The site on this NAD-binding protein from Actinomycetes posed a problem of mixed chemistry. Its helices and loops present nonpolar side chains alongside acidic and basic ones, and a binder must cover the former without burying the latter unpaired.

Target sequence: MTHGAVEMLALAGALGVDPDRFFEVIEGGPLDMGYLRAKTDLVRQGRLSPASFAVETAEKDARLIVAAGEDHGVRLDVLAAGAQRFRRAAAQGHGDEDMAASYHASFVP

Starting sequence of the 72-residue minibinder: GPKNLTKKEKTEAVKKAFIELAERYPYLNVFVIVALFVVFGRKLGLSSDELRETLREIEKENGPLIEKLFQV

Predicted structure:
Amino acid sequence: MTHGAVEMLALAGALGVDPDRFFEVIEGGPLDMGYLRAKTDLVRQGRLSPASFAVETAEKDARLIVAAGEDHGVRLDVLAAGAQRFRRAAAQGHGDEDMAASYHASFVP
Amino acid sequence: GPKNLTKKEKTEAVKKAFIELAERYPYLNVFVIVALFVVFGRKLGLSSDELRETLREIEKENGPLIEKLFQV
């Protein structure tokens, strides 16, 4: 959920779409989710500290779950991709920020 | 070019684009598909209100497809 929301925000911005226009289009429909608005608002307002759930913690948890999946023959490809985003955000110095800081992983050179 | 398209023709073009993306790439994040829908609609000159109306039409007309997108 979080990675999808902040990845959307990153793409929309790069394509020149004001996030307000995106939210106007989904308003009142099945995609108009409070969690989506809350996480994108953290990014838009620069309120990634203090974290509700830190990037470093989320990365560690995701890695452990992916490893447990491997031990039981379960591929967790979506979670593994999310863990890579958390690793990139942490490498950029966002490890103590809210997991919505995954947003910054969208722009790593 | 899209210069002489009616509003109805523009909305039909963005509907087709949405459905094609959703069918061809069902594993894409639905919010990415909607963002691309907004980009395409904006290039055709459609307003946010017009795109919201069009998206609701897509949702009504293509319920099974939309339902699948939420499960990814």
């Amino acid at each position: 959920m979080t990675h999808g929301a902040v990845e959307m925000l990153a793409l929309a911005g790069a394509l020149g779409v004001d996030p307000d226009r995106f939210f106007e289009v989904i308003e009142g429909g099945p995609l108009d989710m409070g969690y989506l608005r809350a996480k994108t608002d953290l990014v838009r307002q620069g309120r990634l500290s203090p974290a509700s759930f830190a990037v470093e913690t989320a990365e560690k948890d995701a890695r452990l779950i992916v490893a447990a999946g491997e031990d039981h023959g379960v591929r967790l490809d979506v979670l593994a991709a999310g863990a890579q985003r958390f690793r990139r955000a942490a490498a950029q110095g966002h490890g103590d920020e809210d997991m919505a800081a995954s947003y910054h992983a969208s722009f790593v050179p | 070019g899209p210069k002489n398209l009616t509003k109805k023709e523009k909305t039909e073009a963005v509907k087709k684009a949405f459905i094609e993306l959703a069918e061809r790439y069902p594993y894409l994040n639905v919010f990415v598909i909607v963002a691309l829908f907004v980009v395409f609609g904006r290039k055709l000159g459609l307003s946010s209100d017009e795109l919201r109306e069009t998206l609701r039409e897509i949702e009504k007309e293509n319920g099974p497809l939309i339902e699948k997108l939420f499960q990814v």

All structures and outcomes described here are model predictions, and none was tested by experiment. Each design was made from the best one so far, termed the reference, and compared with it. The starting binder, which could not be placed on the target with confidence, was the first reference.

With Val34 to Tyr, Val38 to Leu and Ser48 to Ala installed, the first design was predicted to be an inferior binder. The substitutions enlarged side chains on the binder's second helix and removed a hydroxyl from its third. Neither this design nor the reference had a reliable binding geometry, so no contact could explain the difference.

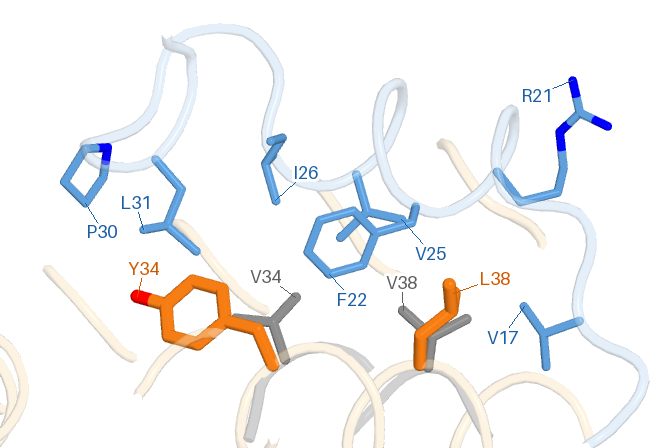
Val34 to Tyr and Val38 to Leu near target Val17, Arg21, Phe22 and Val25, with old side chains in gray, new ones in orange and target residues in blue. In every panel, a dashed line is a polar contact in that particular model; a bond that most other predictions lack is treated as absent in the text.

The pairing of Val39 to Ile with Glu59 to Pro seemed to hurt predicted binding. Isoleucine added a little bulk to the second helix, while proline, which lacks an amide hydrogen, may have disturbed the third. The binder's placement remained uncertain, and the pair was discarded.

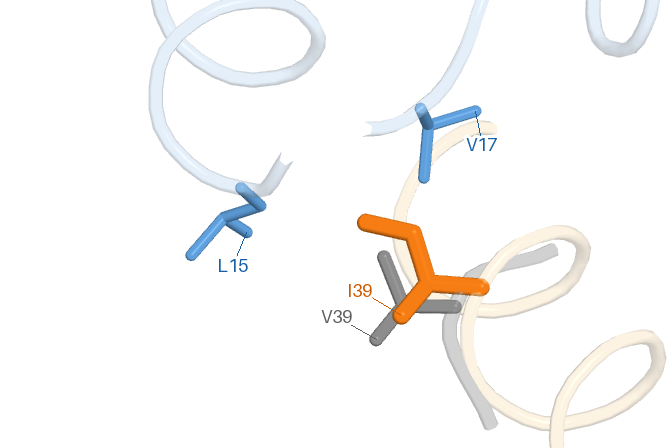
Val39 to Ile, shown with target Leu15 and Val17.

Carrying Ser47 to Thr and Phe70 to Met, the modelled complex appeared more stable than the reference. The binder now took up a defined position, with Met70 of its fourth helix resting against target Pro30 and Leu31. A flexible, nonpolar methionine plausibly fitted this loop better than a rigid ring. Thr47, in a binder loop, made no persistent contact, although an indirect contribution could not be excluded. Both substitutions were carried forward.

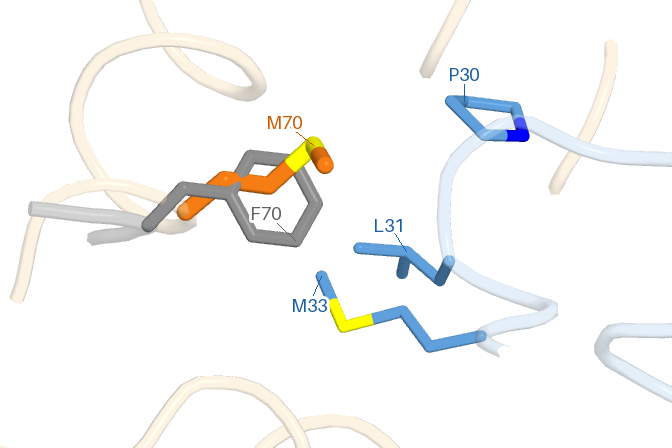
Phe70 to Met, shown with target Pro30, Leu31 and Met33.

Ala35 to Leu, Arg52 to Met and Glu59 to Asp gave a binder expected to be weaker, and the defined placement was lost. In the reference, Ala35 of the second helix touched target Phe22. On the third helix, Arg52 lay against target Val25 and hydrogen-bonded to the backbone of Glu24, while Glu59 met target Pro30. Methionine could not supply that hydrogen bond and aspartate had less reach, but the effects of the three changes could not be separated.

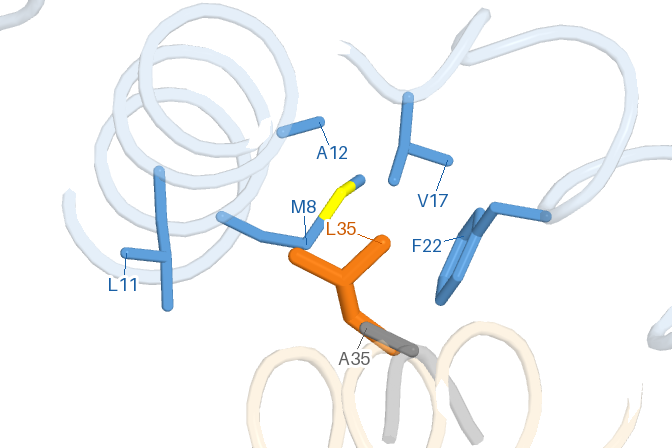
Ala35 to Leu, shown with target Met8, Leu11, Ala12, Val17 and Phe22.

Arg42 to Glu together with Val72 to Gln appeared to help binding in the model. Arg42, on the second helix, had only grazed target Arg21, a residue of like charge. Glu42 settled against it, and binder Val38 gained contact with the same arginine. Relief of charge repulsion was a reasonable explanation, since the C-terminal residue had no lasting contact as either valine or glutamine, though neither change was tested alone. This design became the reference.

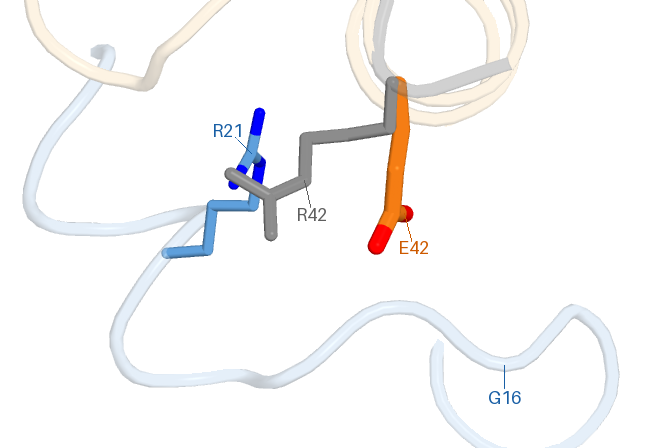
Arg42 to Glu, shown with target Gly16 and Arg21.

With Val39 to Tyr as its only substitution, the next complex was computed to be more stable. Both residues lay against target Leu15 and Val17, but the aromatic ring offered these aliphatic side chains a broader surface. New contacts also appeared from binder Asn29 to target Gly4, from Val32 to Met8 and from Val38 to Val17, suggesting that the whole second helix sat more closely. Tyr39 was retained.

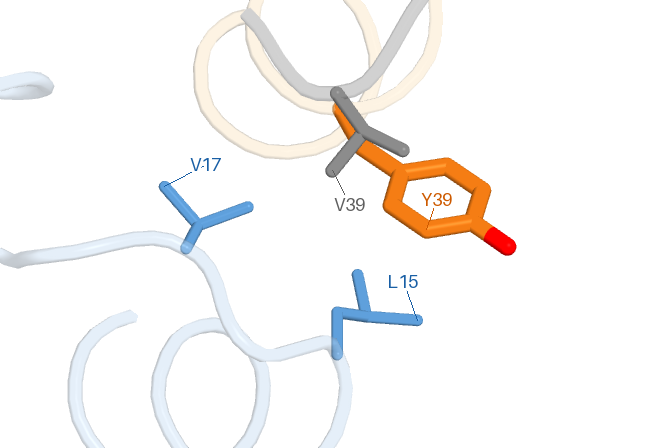
Val39 to Tyr, shown with target Leu15 and Val17.

Asn29 to Gly, Ala35 to Ser and Arg56 to Met produced a markedly inferior predicted binder, which could no longer be positioned reliably. Asn29, in the loop before the second helix, had hydrogen-bonded to the backbone of target Gly4. Arg56, on the third helix, had bonded to the backbone of target Val25, Ile26 and Glu27 and touched Gly29. Arginine suits the exposed carbonyls at the end of a helix, and methionine has no donor to offer them. Serine also placed a hydroxyl beside target Phe22, so each change was a plausible contributor.

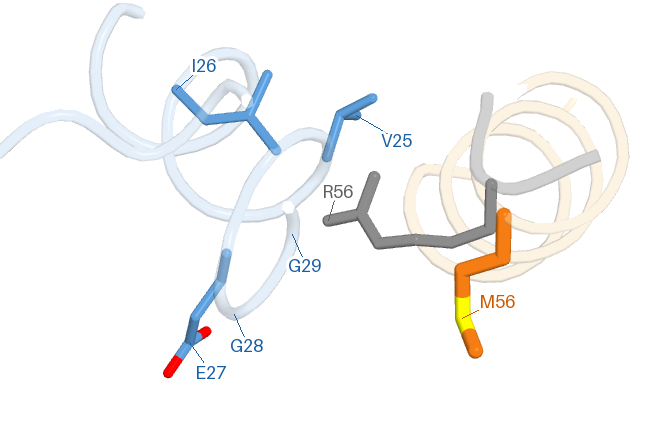
Arg56 to Met, shown with target Val25, Ile26, Glu27, Gly28 and Gly29.

The single substitution Glu42 to Phe seemed to make little difference to predicted binding. In the reference, Glu42 formed a salt bridge with target Arg21. Phe42 still lay against the arginine, but the bridge was gone, as were the contact from binder Val38 and the hydrogen bond from Ser48 to that residue. An aromatic face can pair favorably with a guanidinium group, which may have offset these losses. The salt bridge was thus apparently dispensable, though the reference kept Glu42.

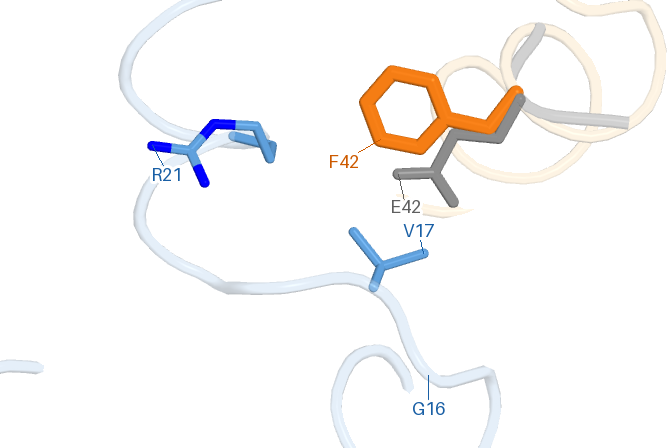
Glu42 to Phe, shown with target Gly16, Val17 and Arg21.

Bearing Asn29 to Ser, Glu42 to Trp and Arg52 to Lys, the modelled complex looked less stable than the reference. Ser29 lost the hydrogen bond to target Gly4, and binder Val32 lost contact with Met8. Trp42 lay against target Gly16 and Arg21 without a salt bridge. Lys52 stayed on target Val25 but exchanged the backbone bond at Glu24 for a salt bridge with Glu27. Because an aromatic residue had been tolerated at position 42, the lost backbone bonds were the likelier cause, although tryptophan's greater bulk could also have mattered.

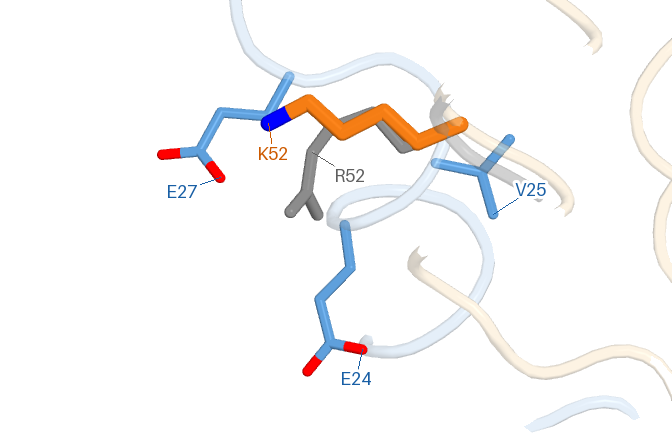
Arg52 to Lys, shown with target Glu24, Val25 and Glu27.

Tyr39 to Pro with Gln72 to Val was predicted to weaken binding greatly. Pro39 kept contact with target Val17 but not Leu15, and the contacts of binder Asn29 with Gly4, Val32 with Met8 and Val38 with Arg21 disappeared. Residue 72 remained away from the interface. Proline probably both removed the broad nonpolar surface and distorted the second helix.

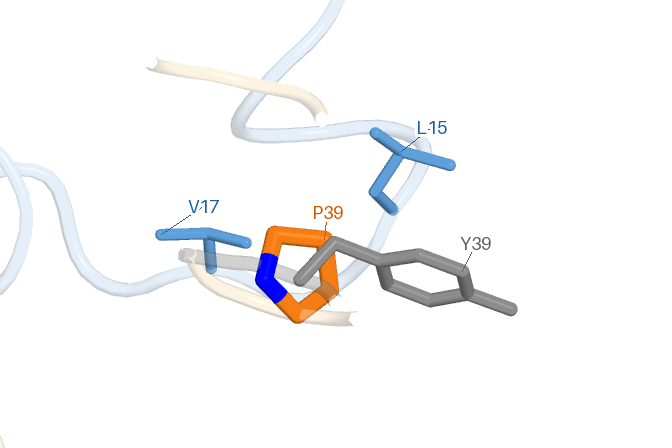
Tyr39 to Pro, shown with target Leu15 and Val17.

Val30 to Ala and Val38 to Lys, both on the second helix, were computed to impair binding severely and left no dependable binding geometry. Val30 had rested on target Leu31, and Val38 among target Val17, Arg21 and Val25. Alanine offered less surface to the leucine, while lysine brought a positive charge into a largely nonpolar spot beside an arginine. Either could have contributed.

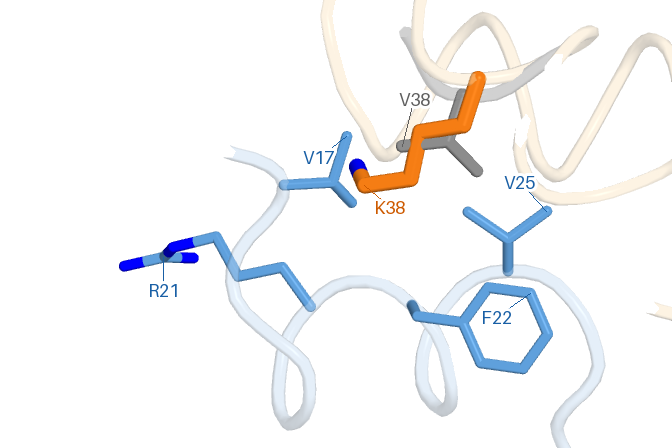
Val38 to Lys, shown with target Val17, Arg21, Phe22 and Val25.

With Val32 to Arg, Phe37 to Leu and Ser48 to Val, the predicted complex was far less stable. Arg32 kept the valine's contacts with target Met8 and Leu11 and added a salt bridge to Glu7, but Leu37 lost the ring's contact with target Val25. Val48 lay against target Arg21 and Glu24 without the hydrogen bonds that serine had made to both. Binder Val38 and Glu42 also disengaged from Arg21. The new ion pair evidently did not compensate, perhaps because the polar network around that arginine had come apart.

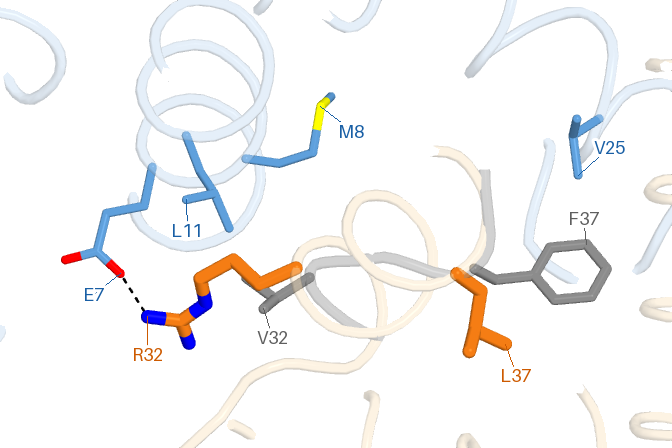
Val32 to Arg and Phe37 to Leu, shown with target Glu7, Met8, Leu11 and Val25.

Ala35 to Ile, Leu69 to His and Gln71 to Asn yielded a superior binder in the prediction. Whereas Ala35 had touched only target Phe22, Ile35 also reached Met8, Leu11, Ala12 and Val17, apparently filling a hydrophobic hollow. His69, on the fourth helix, had no persistent contact, and Asn71 only brushed target Val78. Binder Phe31 lost contact with target Leu31 and Met33, and Val32 with Met8. Isoleucine was the most plausible source of the gain, although the related leucine had appeared here in a weaker design with different accompanying changes. All three substitutions were kept.

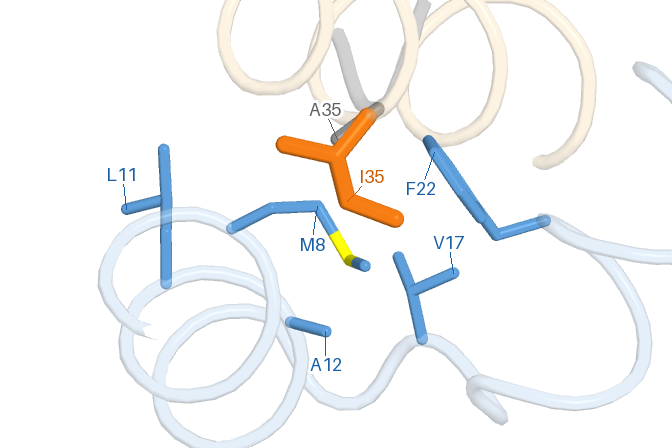
Ala35 to Ile, shown with target Met8, Leu11, Ala12, Val17 and Phe22.

Leu46 to Gln combined with Asp49 to Lys seemed to hurt modelled binding badly. Loop residue 46 kept its backbone hydrogen bond to target Arg21, and residue 49, on the third helix, had no stable target contact in either form. Elsewhere, binder Leu55 lost contact with target Ile26, and Asn29 exchanged its packing against Gly4 for a hydrogen bond to Glu7. These shifts did not readily explain so large an effect, which may have arisen within the binder's own fold.

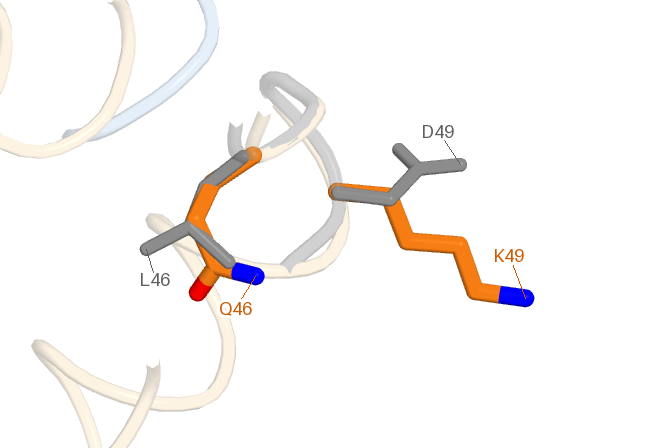
Leu46 to Gln and Asp49 to Lys, with no target residue close enough to be drawn.

Carrying Val32 to Ile, Ile35 to Pro and Ser48 to Thr, the complex appeared much less stable in the model. Ile32 made firmer contact with target Leu11, and Thr48 kept the hydrogen bond to Arg21 but lost that to Glu24. Pro35 retained target Met8, Ala12 and Phe22 while losing Leu11 and Val17. Binder Phe31 shifted from target Phe22 to Leu31 and Met33, Val38 regained Val17, and Asn29 and Leu36 lost packing against Gly4 and Leu11, respectively. This rearrangement was consistent with proline distorting the second helix and underfilling the hollow.

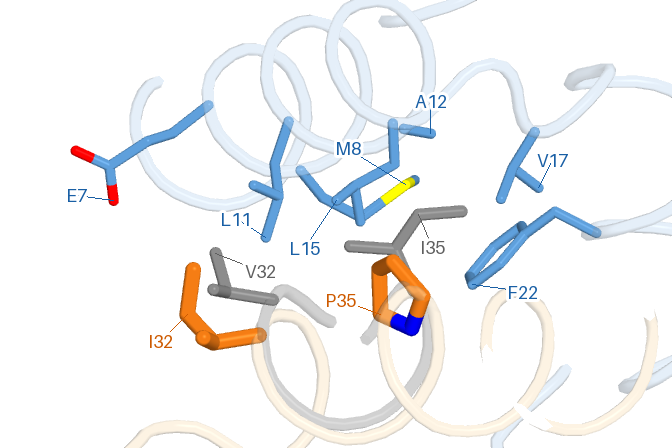
Ile35 to Pro and Val32 to Ile, shown with target Glu7, Met8, Leu11, Ala12, Leu15, Val17 and Phe22.

With Val14 to Ala, Tyr27 to Asp and Lys60 to Arg installed, the binder was predicted to be stronger than the reference. These positions lay in the first helix, the following loop and the third helix, and none touched the target consistently before or after. The contacts therefore did not explain the improvement. The design was adopted as the reference.

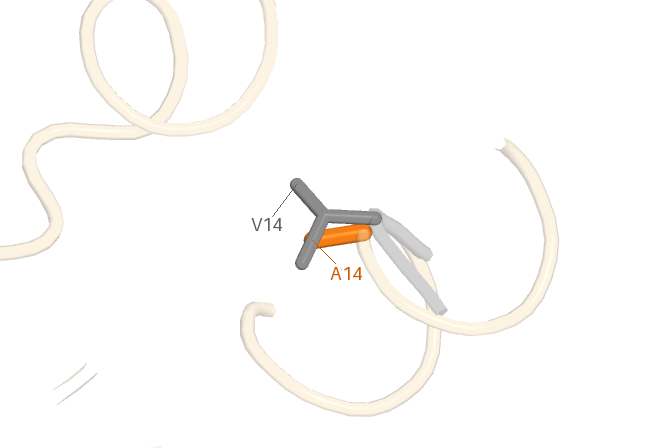
Val14 to Ala, with no target residue close enough to be drawn.

That design was the best overall, with a confidently modelled interface and far better predicted binding than the starting sequence. It carried Ala14, Asp27, Ile35, Tyr39, Glu42, Thr47, Arg60, His69, Met70, Asn71 and Gln72 as its new residues.

Final sequence: GPKNLTKKEKTEAAKKAFIELAERYPDLNVFVIVILFVYFGEKLGLTSDELRETLREIERENGPLIEKHMNQ

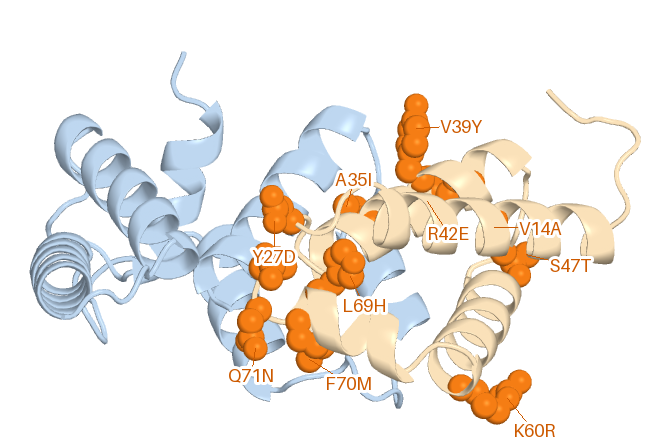
The final complex, with the target in pale blue, the binder in pale orange and side chains that differ from the start as orange spheres.

Overall, the predictions favored an unbroken, nonpolar second helix laid across target Met8, Leu11, Ala12, Leu15, Val17, Phe22 and Val25. Binder Ile35 occupied the center, supported by Phe31, Val34, Leu36 and Val38, and the aromatic Tyr39 was the only gain isolated to a single substitution. Binder Leu51 and Leu55 extended the nonpolar cover over target Val25 and Ile26, while Val30 and the flexible Met70 covered the loop bearing Leu31 and Met33.

Around this core, the favored designs kept hydrogen-bonding side chains: binder Arg52 and Arg56 for the target backbone from Glu24 to Glu27, Ser48 for Arg21 and Glu24, and Asn29 near Gly4. Opposite target Arg21, position 42 accepted glutamate or phenylalanine about equally. Although drawn mostly from combined substitutions, the predictions argued against proline in the contacting helices, positive charge close to Arg21, and giving up established hydrogen bonds or packing for a new salt bridge at the rim.